User: What surface is an antibody Fv meant to cover on this target, a tetratricopeptide repeat protein from the PVC group of bacteria?

Target: MTPAELKQSALKDARPPAGLGEAALALWYLKKGDWDKSHAIAQDLHDAHGAWIHGLLHLIEGDLSNARYWFAEAGRPPVKPAQAEALWDEIATVVLA

Starting Fv: VH: EVKLEESGAELVRPGASVTLSCAASGYTFVHHQMHWVKQPPVGGLEWIGTLNPAFNIAAYNQNFKGRATLTADKSSSTAYMELRSLTSEDSAVYYCTRIPYYDEDDDSDNNIDYWGQGTSVTVSS VL: DIQMTQSPSSLSASLGGKVTITCQSSQDINKDIGWYQHKPGKGPRLLIHYASRLEPDIPSRFSGSGSGRDYSFSISNLEPEDTATYYCLQVRKIPFTFGAGTKLELK

The two are predicted to dock like this:
């Protein structure tokens, strides 16, 4: 599954595709507009991908201090709020690789 | 030229709901987050919430959570605020606003570079 | 919630003079503060972001400084059009919060 396919699924489908890993599932819910569900999944991940998505979640909501903390935990550079959509694409590319 | 064109004045009864609209033009709508801000007749300004139009996701001031809903329609570049269970305390001017995008500034913040003209809401019995 | 204590609530000053307005936050906000000018019948106007960064087309007689919890905003060489209400806004942590405002009048 490609990032474009994941994005299109989130935009058109009511339920996530079967067989998504947890990081991909968190990204699907985030693109779907379900911040709370995405956050719950990302919060339970304990790796760099989870931390990266966690940073994106706080960036999207405007909690910039928390976003920067989680980007640092993921070993990733900080990202501006306006670049959140591009960051979703970047994380999806890495996660689905 | 950046424009935020807000919907017209509203006169409503207590307990009702209102939906205010904010049509954006002159920039790429999904690139900028937006605040909604309340200005009561007396007192200072109050942040209601921040809308991310790219994700159609909002964060809310707890004082408005459960009563306010911020949404975006990307196809029309229009933001909406629904405010429910209105009381006289909700009589105010409501602004939609744009948060700046700074290409070079890695300390981007949630300040406001453009304000709509404001929508007056009057709640009266 | 982060509270912003803005002082003074009102000022009266002479043309050509200088005024200073302060905001103290209840927590460290790491320069995540903006200063706004608000005139009746219009939406507020952003003058300064990130404590000290002047917005495009804003005259250099407007300035800001500070760090941590203590922030200042000054207008030098006061002009008649500076009559307005001025606000600080912290944008560090939701809920974002405004100071109570400072009404400036020129004599």
């Amino acid at each position: 599954m490609t990032p474009a396919e994941l994005k299109q699924s989130a935009l058109k489908d009511a339920r996530p595709p079967a067989g998504l890993g947890e990081a991909a599932l968190a990204l699907w819910y985030l693109k779907k507009g379900d911040w709370d569900k995405s956050h719950a999944i990302a919060q339970d991940l304990h790796d760099a991908h989870g931390a990266w998505i966690h940073g994106l979640l706080h960036l999207i909501e405007g909690d910039l201090s928390n976003a920067r903390y989680w980007f640092a935990e993921a070993g990733r550079p900080p990202v501006k709020p306006a670049q959140a959509e591009a960051l979703w694409d970047e994380i999806a590319t890495v996660v689905l690789a | 030229e950046v424009k935020l064109e807000e919907s017209g004045a509203e006169l409503v009864r207590p307990g009702a709901s209102v939906t205010l609209s904010c049509a954006a033009s002159g920039y790429t709508f999904v690139h900028h987050q937006m605040h909604w801000v309340k200005q009561p007749p007396v007192g200072g300004l109050e942040w209601i919430g921040t809308l991310n139009p790219a994700f159609n996701i909002a964060a809310y001031n707890q004082n408005f959570k459960g009563r306010a809903t911020l949404t975006a329609d990307k196809s029309s570049s229009t933001a909406y605020m629904e405010l429910r269970s209105l009381t006289s305390e909700d009589s105010a001017v409501y602004y939609c606003t744009r948060i700046p995008y700074y290409d070079e500034d890695d300390d981007s913040d949630n300040n406001i570079d453009y304000w709509g003209q404001g929508t007056s809401v009057t709640v009266s019995s | 919630d982060i509270q912003m204590t803005q002082s003074p609530s009102s000022l009266s000053a002479s043309l050509g003079g200088k005024v200073t307005i302060t905001c103290q936050s209840s927590q460290d906000i790491n320069k995540d503060i903006g200063w706004y000018q608000h005139k009746p019948g219009k939406g507020p106007r952003l003058l300064i972001h990130y404590a000290s960064r002047l917005e495009p087309d804003i005259p250099s007689r407007f300035s800001g400084s500070g760090s941590g919890r203590d922030y200042s905003f000054s207008i030098s060489n006061l002009e008649p059009e500076d009559t307005a209400t001025y606000y600080c806004l912290q944008v560090r942590k939701i809920p974002f919060t405004f100071g109570a405002g400072t009404k400036l009048e020129l004599k």

Model: The site spans helices and loops. On the target, the helices contribute nonpolar residues such as Leu30, Trp35, Ile60 and Trp88, along with charged ones such as Glu61, Arg68 and Glu85. Its loops add Gly62, Asp63 and the stretch from Val79 to Ala82.

Every structure and outcome here is a computational prediction, and none comes from an assay. Residues are numbered sequentially along each chain. Each variant is built on, and compared with, the best design so far, called the incumbent. At first that is the starting Fv, which has no reliably predicted position on the target.

User: What does VH F55P do in CDR-H2?

Model: It gives a predicted loss. Proline removes an aromatic side chain and restricts the backbone, and either change could matter. Neither design docks convincingly, so no particular contact can be blamed.

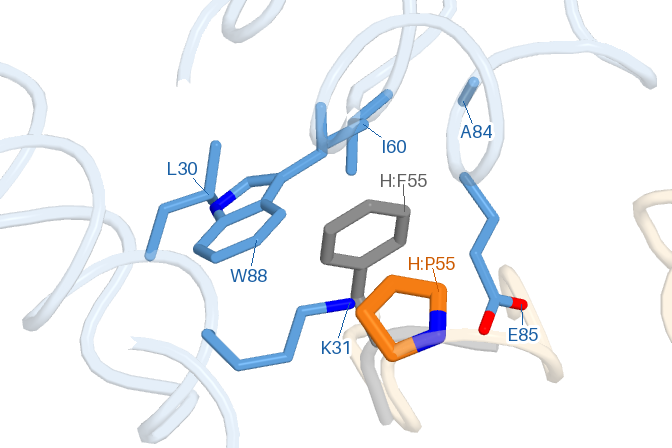
VH F55P is shown with target residues including Leu30, Ile60 and Trp88, with the old side chain gray, the new one orange and the target's residues blue. Each close-up shows one of several predicted models, with close polar atoms joined by dashes; some don't hold up in repeat predictions, and the text doesn't count them.

User: And VH D105Y, in CDR-H3?

Model: That is computed to be about neutral, and the incumbent stays. Trading one acid in this very acidic loop for an aromatic ring leaves the binding mode unresolved.

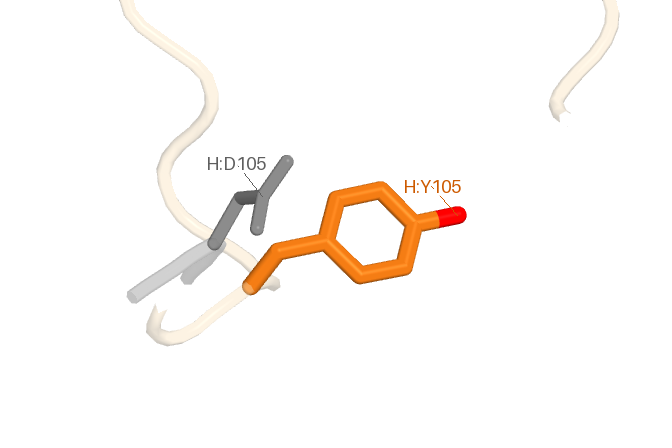
VH D105Y is shown with the old binder overlaid on the new pose and no target residue near enough to draw.

User: What about VH N52G and A54V together with VL F96Y?

Model: The combination is computed to be unfavorable. CDR-H2 loses an amide and gains a branched side chain, while CDR-L3 gains a hydroxyl. There is no dependable pose to explain the result, and the three effects cannot be separated.

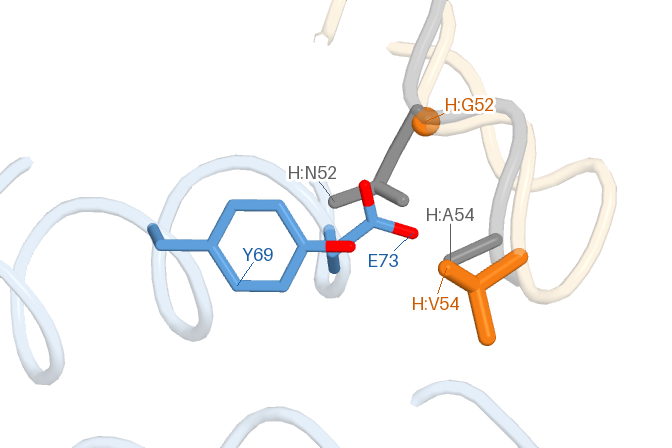
VH N52G and A54V are shown near target Tyr69 and Glu73, with the old binder overlaid on the new pose.

User: How does VH F55V fare with VH S108N and D109S?

Model: The result is a predicted loss. Valine keeps VH position 55 nonpolar but makes it smaller, and CDR-H3 sheds a negative charge. The placement stays uncertain, so contacts offer no explanation.

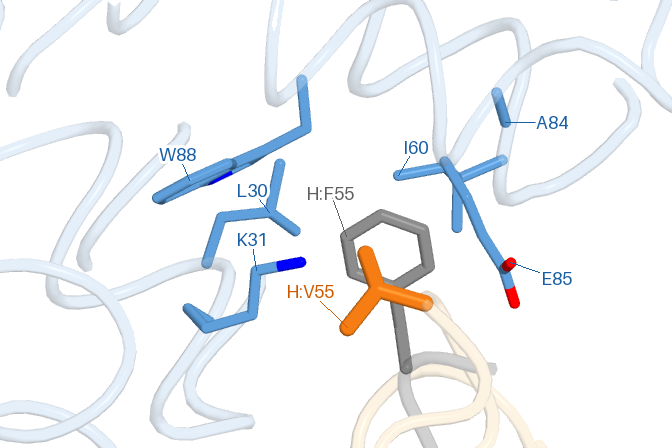
VH F55V is shown with target residues including Leu30, Ile60 and Trp88.

User: Suppose VH F55N comes with VH S108L and VL F96Y?

Model: This variant is also computed to be unfavorable. CDR-H2 becomes more polar and CDR-H3 more hydrophobic, without a settled pose. VL F96Y has now appeared in two losing variants, but never alone, so its own effect is unknown.

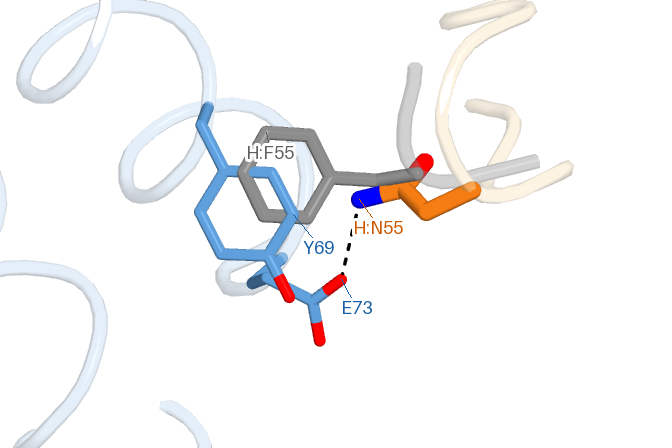
VH F55N is shown near target Tyr69 and Glu73, with the old binder overlaid on the new pose.

User: What happens with VH N52D, D106N and D107T?

Model: They bring a predicted loss. One negative charge enters CDR-H2 and two leave CDR-H3. The Fv still lacks a well-defined position, so I cannot tie the outcome to any charge on the target.

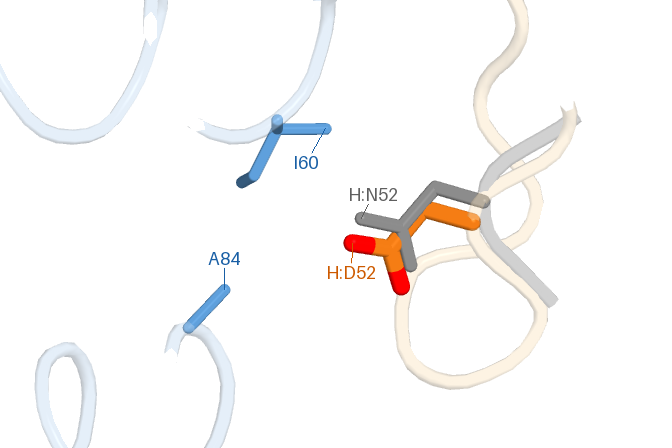
VH N52D is shown with target Ile60 and Ala84.

User: And VH F55R by itself?

Model: Arginine there is computed to be unfavorable. It is large, like phenylalanine, but flexible and positively charged. No trustworthy contacts emerge, though the result suggests that size alone does not replace the ring.

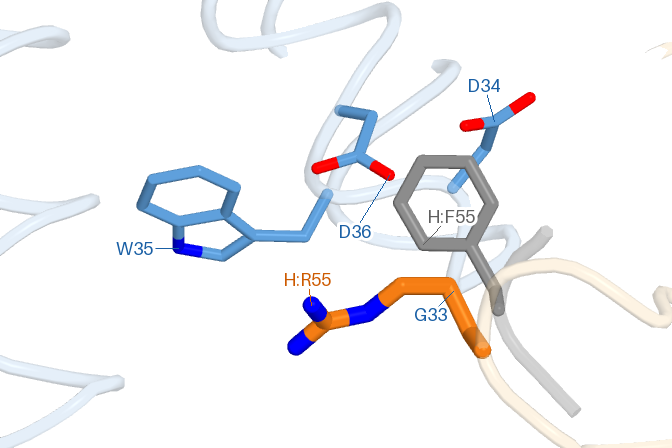
VH F55R is shown near target Gly33, Asp34, Trp35 and Asp36, with the old binder overlaid on the new pose.

User: What do VH I57L, A59I and D106E do?

Model: Together they produce a predicted loss. They reshape one nonpolar CDR-H2 side chain, enlarge another and lengthen an acid in CDR-H3. With the docking unresolved, the cause remains open.

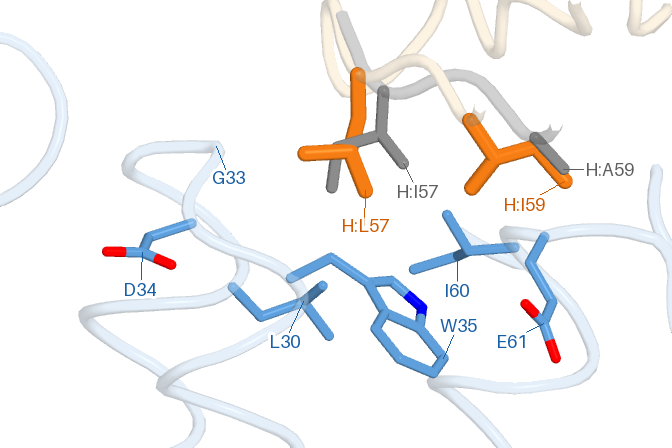
VH I57L and A59I are shown with target residues including Trp35, Ile60 and Glu61.

User: How about VH F55Q?

Model: Glutamine is a predicted loss too, again without a credible pose. Proline, arginine and glutamine each fall short as single substitutions, which suggests that something about phenylalanine itself is useful here.

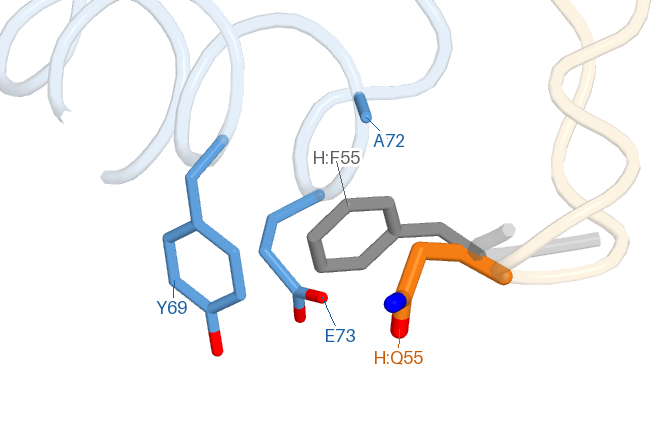
VH F55Q is shown near target Tyr69, Ala72 and Glu73, with the old binder overlaid on the new pose.

User: What comes of VH Y101D, D105E and D107E?

Model: A large predicted gain, and this variant becomes the incumbent. Where no contacts could be assigned before, the Fv now has a defined pose. In CDR-H3, VH Asp101 forms a salt bridge with target Lys80 and rests against target Ala82. VH Glu105 only grazes target Pro78 and Lys80, while VH Glu107 makes no lasting contact.

A carboxylate complements lysine's positive charge in a way that tyrosine cannot, so Y101D is a plausible source of the gain. The substitutions arrive together, however, so that is an inference, and all three are carried forward.

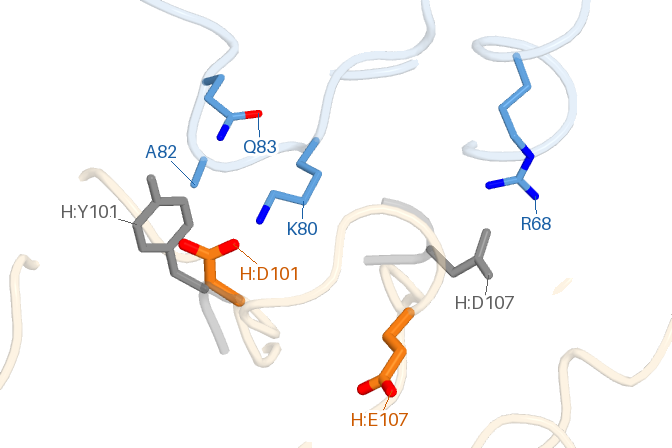
VH Y101D and D107E are shown with target Arg68, Lys80, Ala82 and Gln83.

User: On that incumbent, what does VL E55Q do in CDR-L2?

Model: It is computed to be unfavorable, so VL Glu55 stays. Neither the acid nor the amide touches the target consistently. Elsewhere, VH Asn110 loses its packing against target Leu64, and VL Arg92 loses its packing against target Ser65. Removing the charge may shift neighboring loops, but that link is indirect and uncertain.

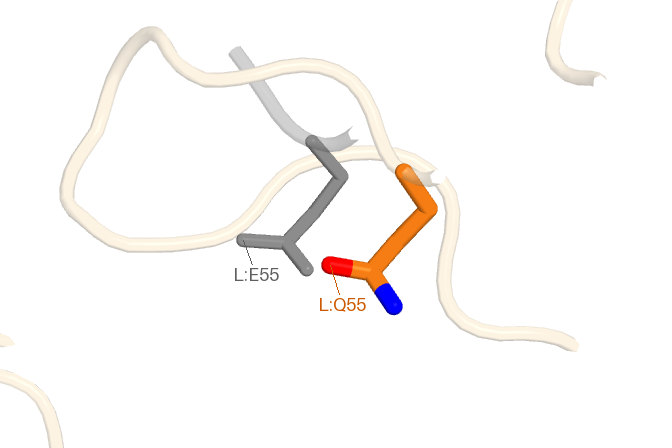
VL E55Q is shown with no target residue near enough to draw.

User: And VL R92N, in CDR-L3?

Model: This one yields a predicted gain and becomes the incumbent. VL Arg92 lies against target Ser65 and makes a backbone hydrogen bond to it, but it also puts a positive charge close to target Arg68. VL Asn92 removes that pairing, and its backbone hydrogen-bonds to the backbone of target Leu64 and Ser65. Nearby, VL Phe96 gains contact with target Gly62, while VL Ile94 loses contact with target Asp63.

The likely explanation is that a shorter, neutral side chain relieves repulsion and lets the loop settle against the target's main chain.

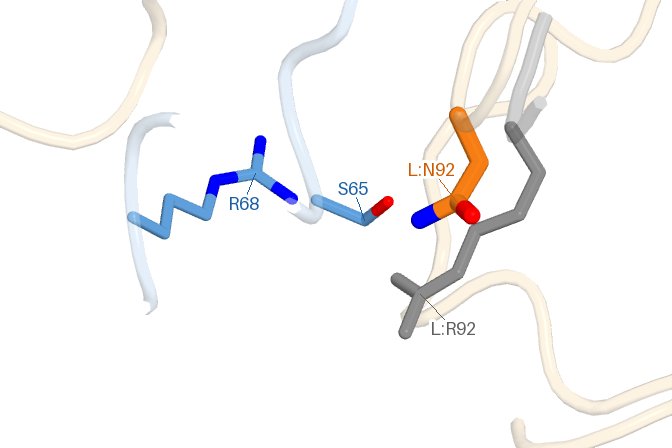
VL R92N is shown with target Ser65 and Arg68.

User: What about VH V30L, I57M and Y102E?

Model: That set causes a large predicted loss, and the defined pose disappears. In the incumbent, VH Val30 in CDR-H1 only brushes target Glu85. VH Ile57 nestles against target Gly33, Trp35 and Ile60, and VH Tyr102 makes a backbone hydrogen bond to target Lys80.

Flexible methionine may fill the nonpolar patch less well than branched isoleucine, and another acid may unsettle CDR-H3. No single substitution can be held responsible.

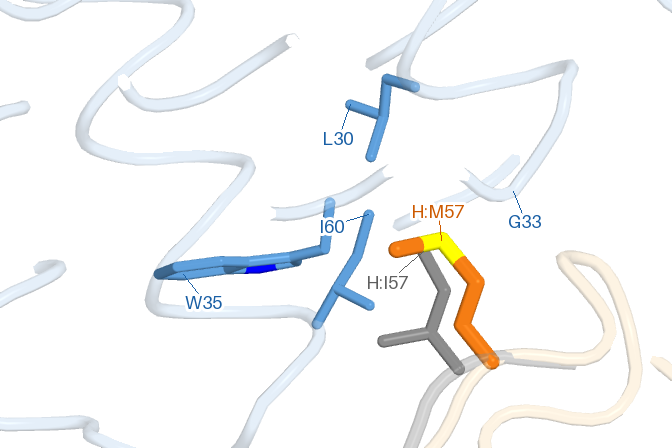
VH I57M is shown with target Leu30, Gly33, Trp35 and Ile60.

User: How does VH F55T do alongside VL N30Q and I94N?

Model: It is computed to be strongly unfavorable, with no reliable pose left. The incumbent's VH Phe55 sits among target Leu30, Lys31, Ile60, Ala84, Glu85 and Trp88. VL Ile94 lies against target Glu61 and Gly62, whereas VL Asn30 in CDR-L1 has only a glancing contact with target Arg68.

Small, polar threonine probably cannot fill the ring's largely hydrophobic pocket, a reading consistent with the earlier losses at VH position 55. VL I94N also makes a packing residue polar, so the cost may be shared.

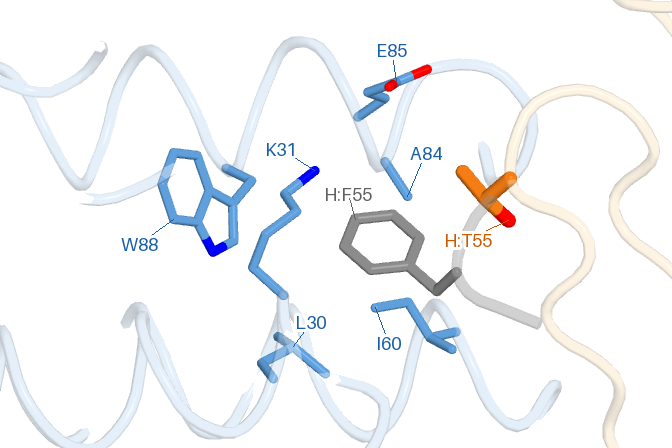
VH F55T is shown with target Leu30, Lys31, Ile60, Ala84, Glu85 and Trp88.

User: And VH N52V and F55V with VL D32Y?

Model: Here the predicted loss is large, and the docking again becomes uncertain. In the incumbent, VH Asn52 touches target Ile60, VH Phe55 occupies its pocket, and VL Asp32 in CDR-L1 forms a salt bridge with target Arg68. Valine offers much less surface than phenylalanine, and tyrosine cannot supply aspartate's charge. Either change could account for the loss, and VH N52V may contribute as well.

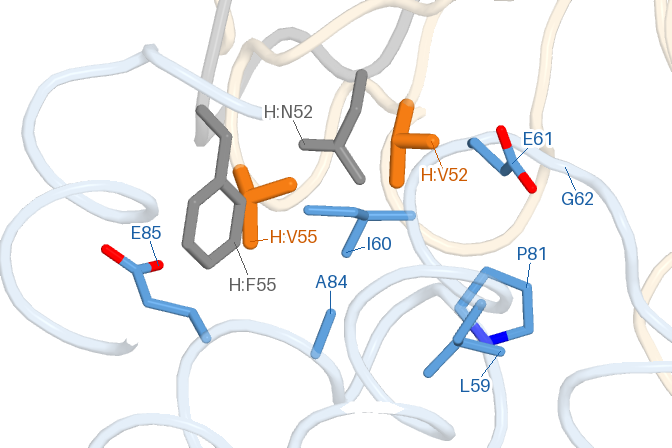
VH F55V and N52V are shown with target residues including Ile60, Ala84 and Glu85.

User: Which design is best overall?

Model: It is the one carrying VH Y101D, D105E and D107E with VL R92N. It shows a large predicted gain over the start and has a confidently modelled interface.

Its sequence: VH: EVKLEESGAELVRPGASVTLSCAASGYTFVHHQMHWVKQPPVGGLEWIGTLNPAFNIAAYNQNFKGRATLTADKSSSTAYMELRSLTSEDSAVYYCTRIPDYDEEDESDNNIDYWGQGTSVTVSS VL: DIQMTQSPSSLSASLGGKVTITCQSSQDINKDIGWYQHKPGKGPRLLIHYASRLEPDIPSRFSGSGSGRDYSFSISNLEPEDTATYYCLQVNKIPFTFGAGTKLELK

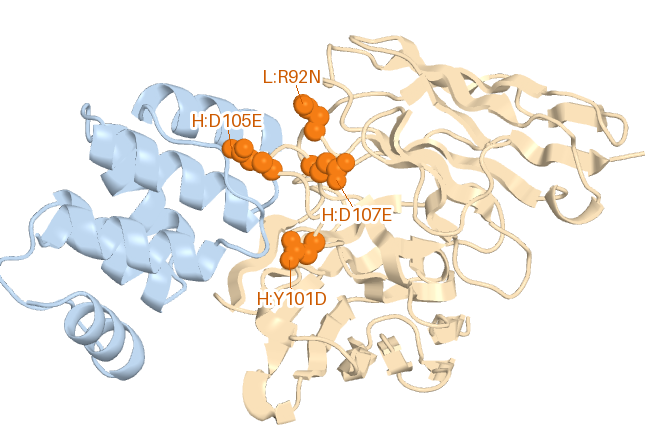
The whole final complex is shown with the target pale blue, the binder pale orange and the side chains that differ from the start as orange spheres.

User: So what does this target want from a binder?

Model: The predictions favor a nonpolar CDR-H2 anchor supported by complementary charges. VH Phe55 supplies a large aromatic ring for the pocket lined by target Leu30, Ile60 and Trp88, and VH Ile57 adds a branched hydrophobic group beside target Trp35. Around them, VH Asn52 contacts target Ile60, VH Gln33 hydrogen-bonds to that residue's backbone, and the small VH Ala54 and Ala59 fit against target Glu85 and Glu61, respectively.

Acids suit the target's positive charges, with VH Asp101 meeting target Lys80 and VL Asp32 meeting target Arg68. VH Tyr102 adds its backbone hydrogen bond to target Lys80. In CDR-L3, neutral VL Asn92 lies along the backbone of target Leu64 and Ser65, while nonpolar VL Ile94 and Phe96 cover target Gly62.

The predictions argue against replacing VH Phe55 with a smaller or polar residue, placing a positive charge at VL position 92, or neutralizing VL Glu55. Keeping VH Ile57, VH Tyr102, VL Asp32 and VL Ile94 also looks prudent, though the evidence is weaker because each is changed only in combination.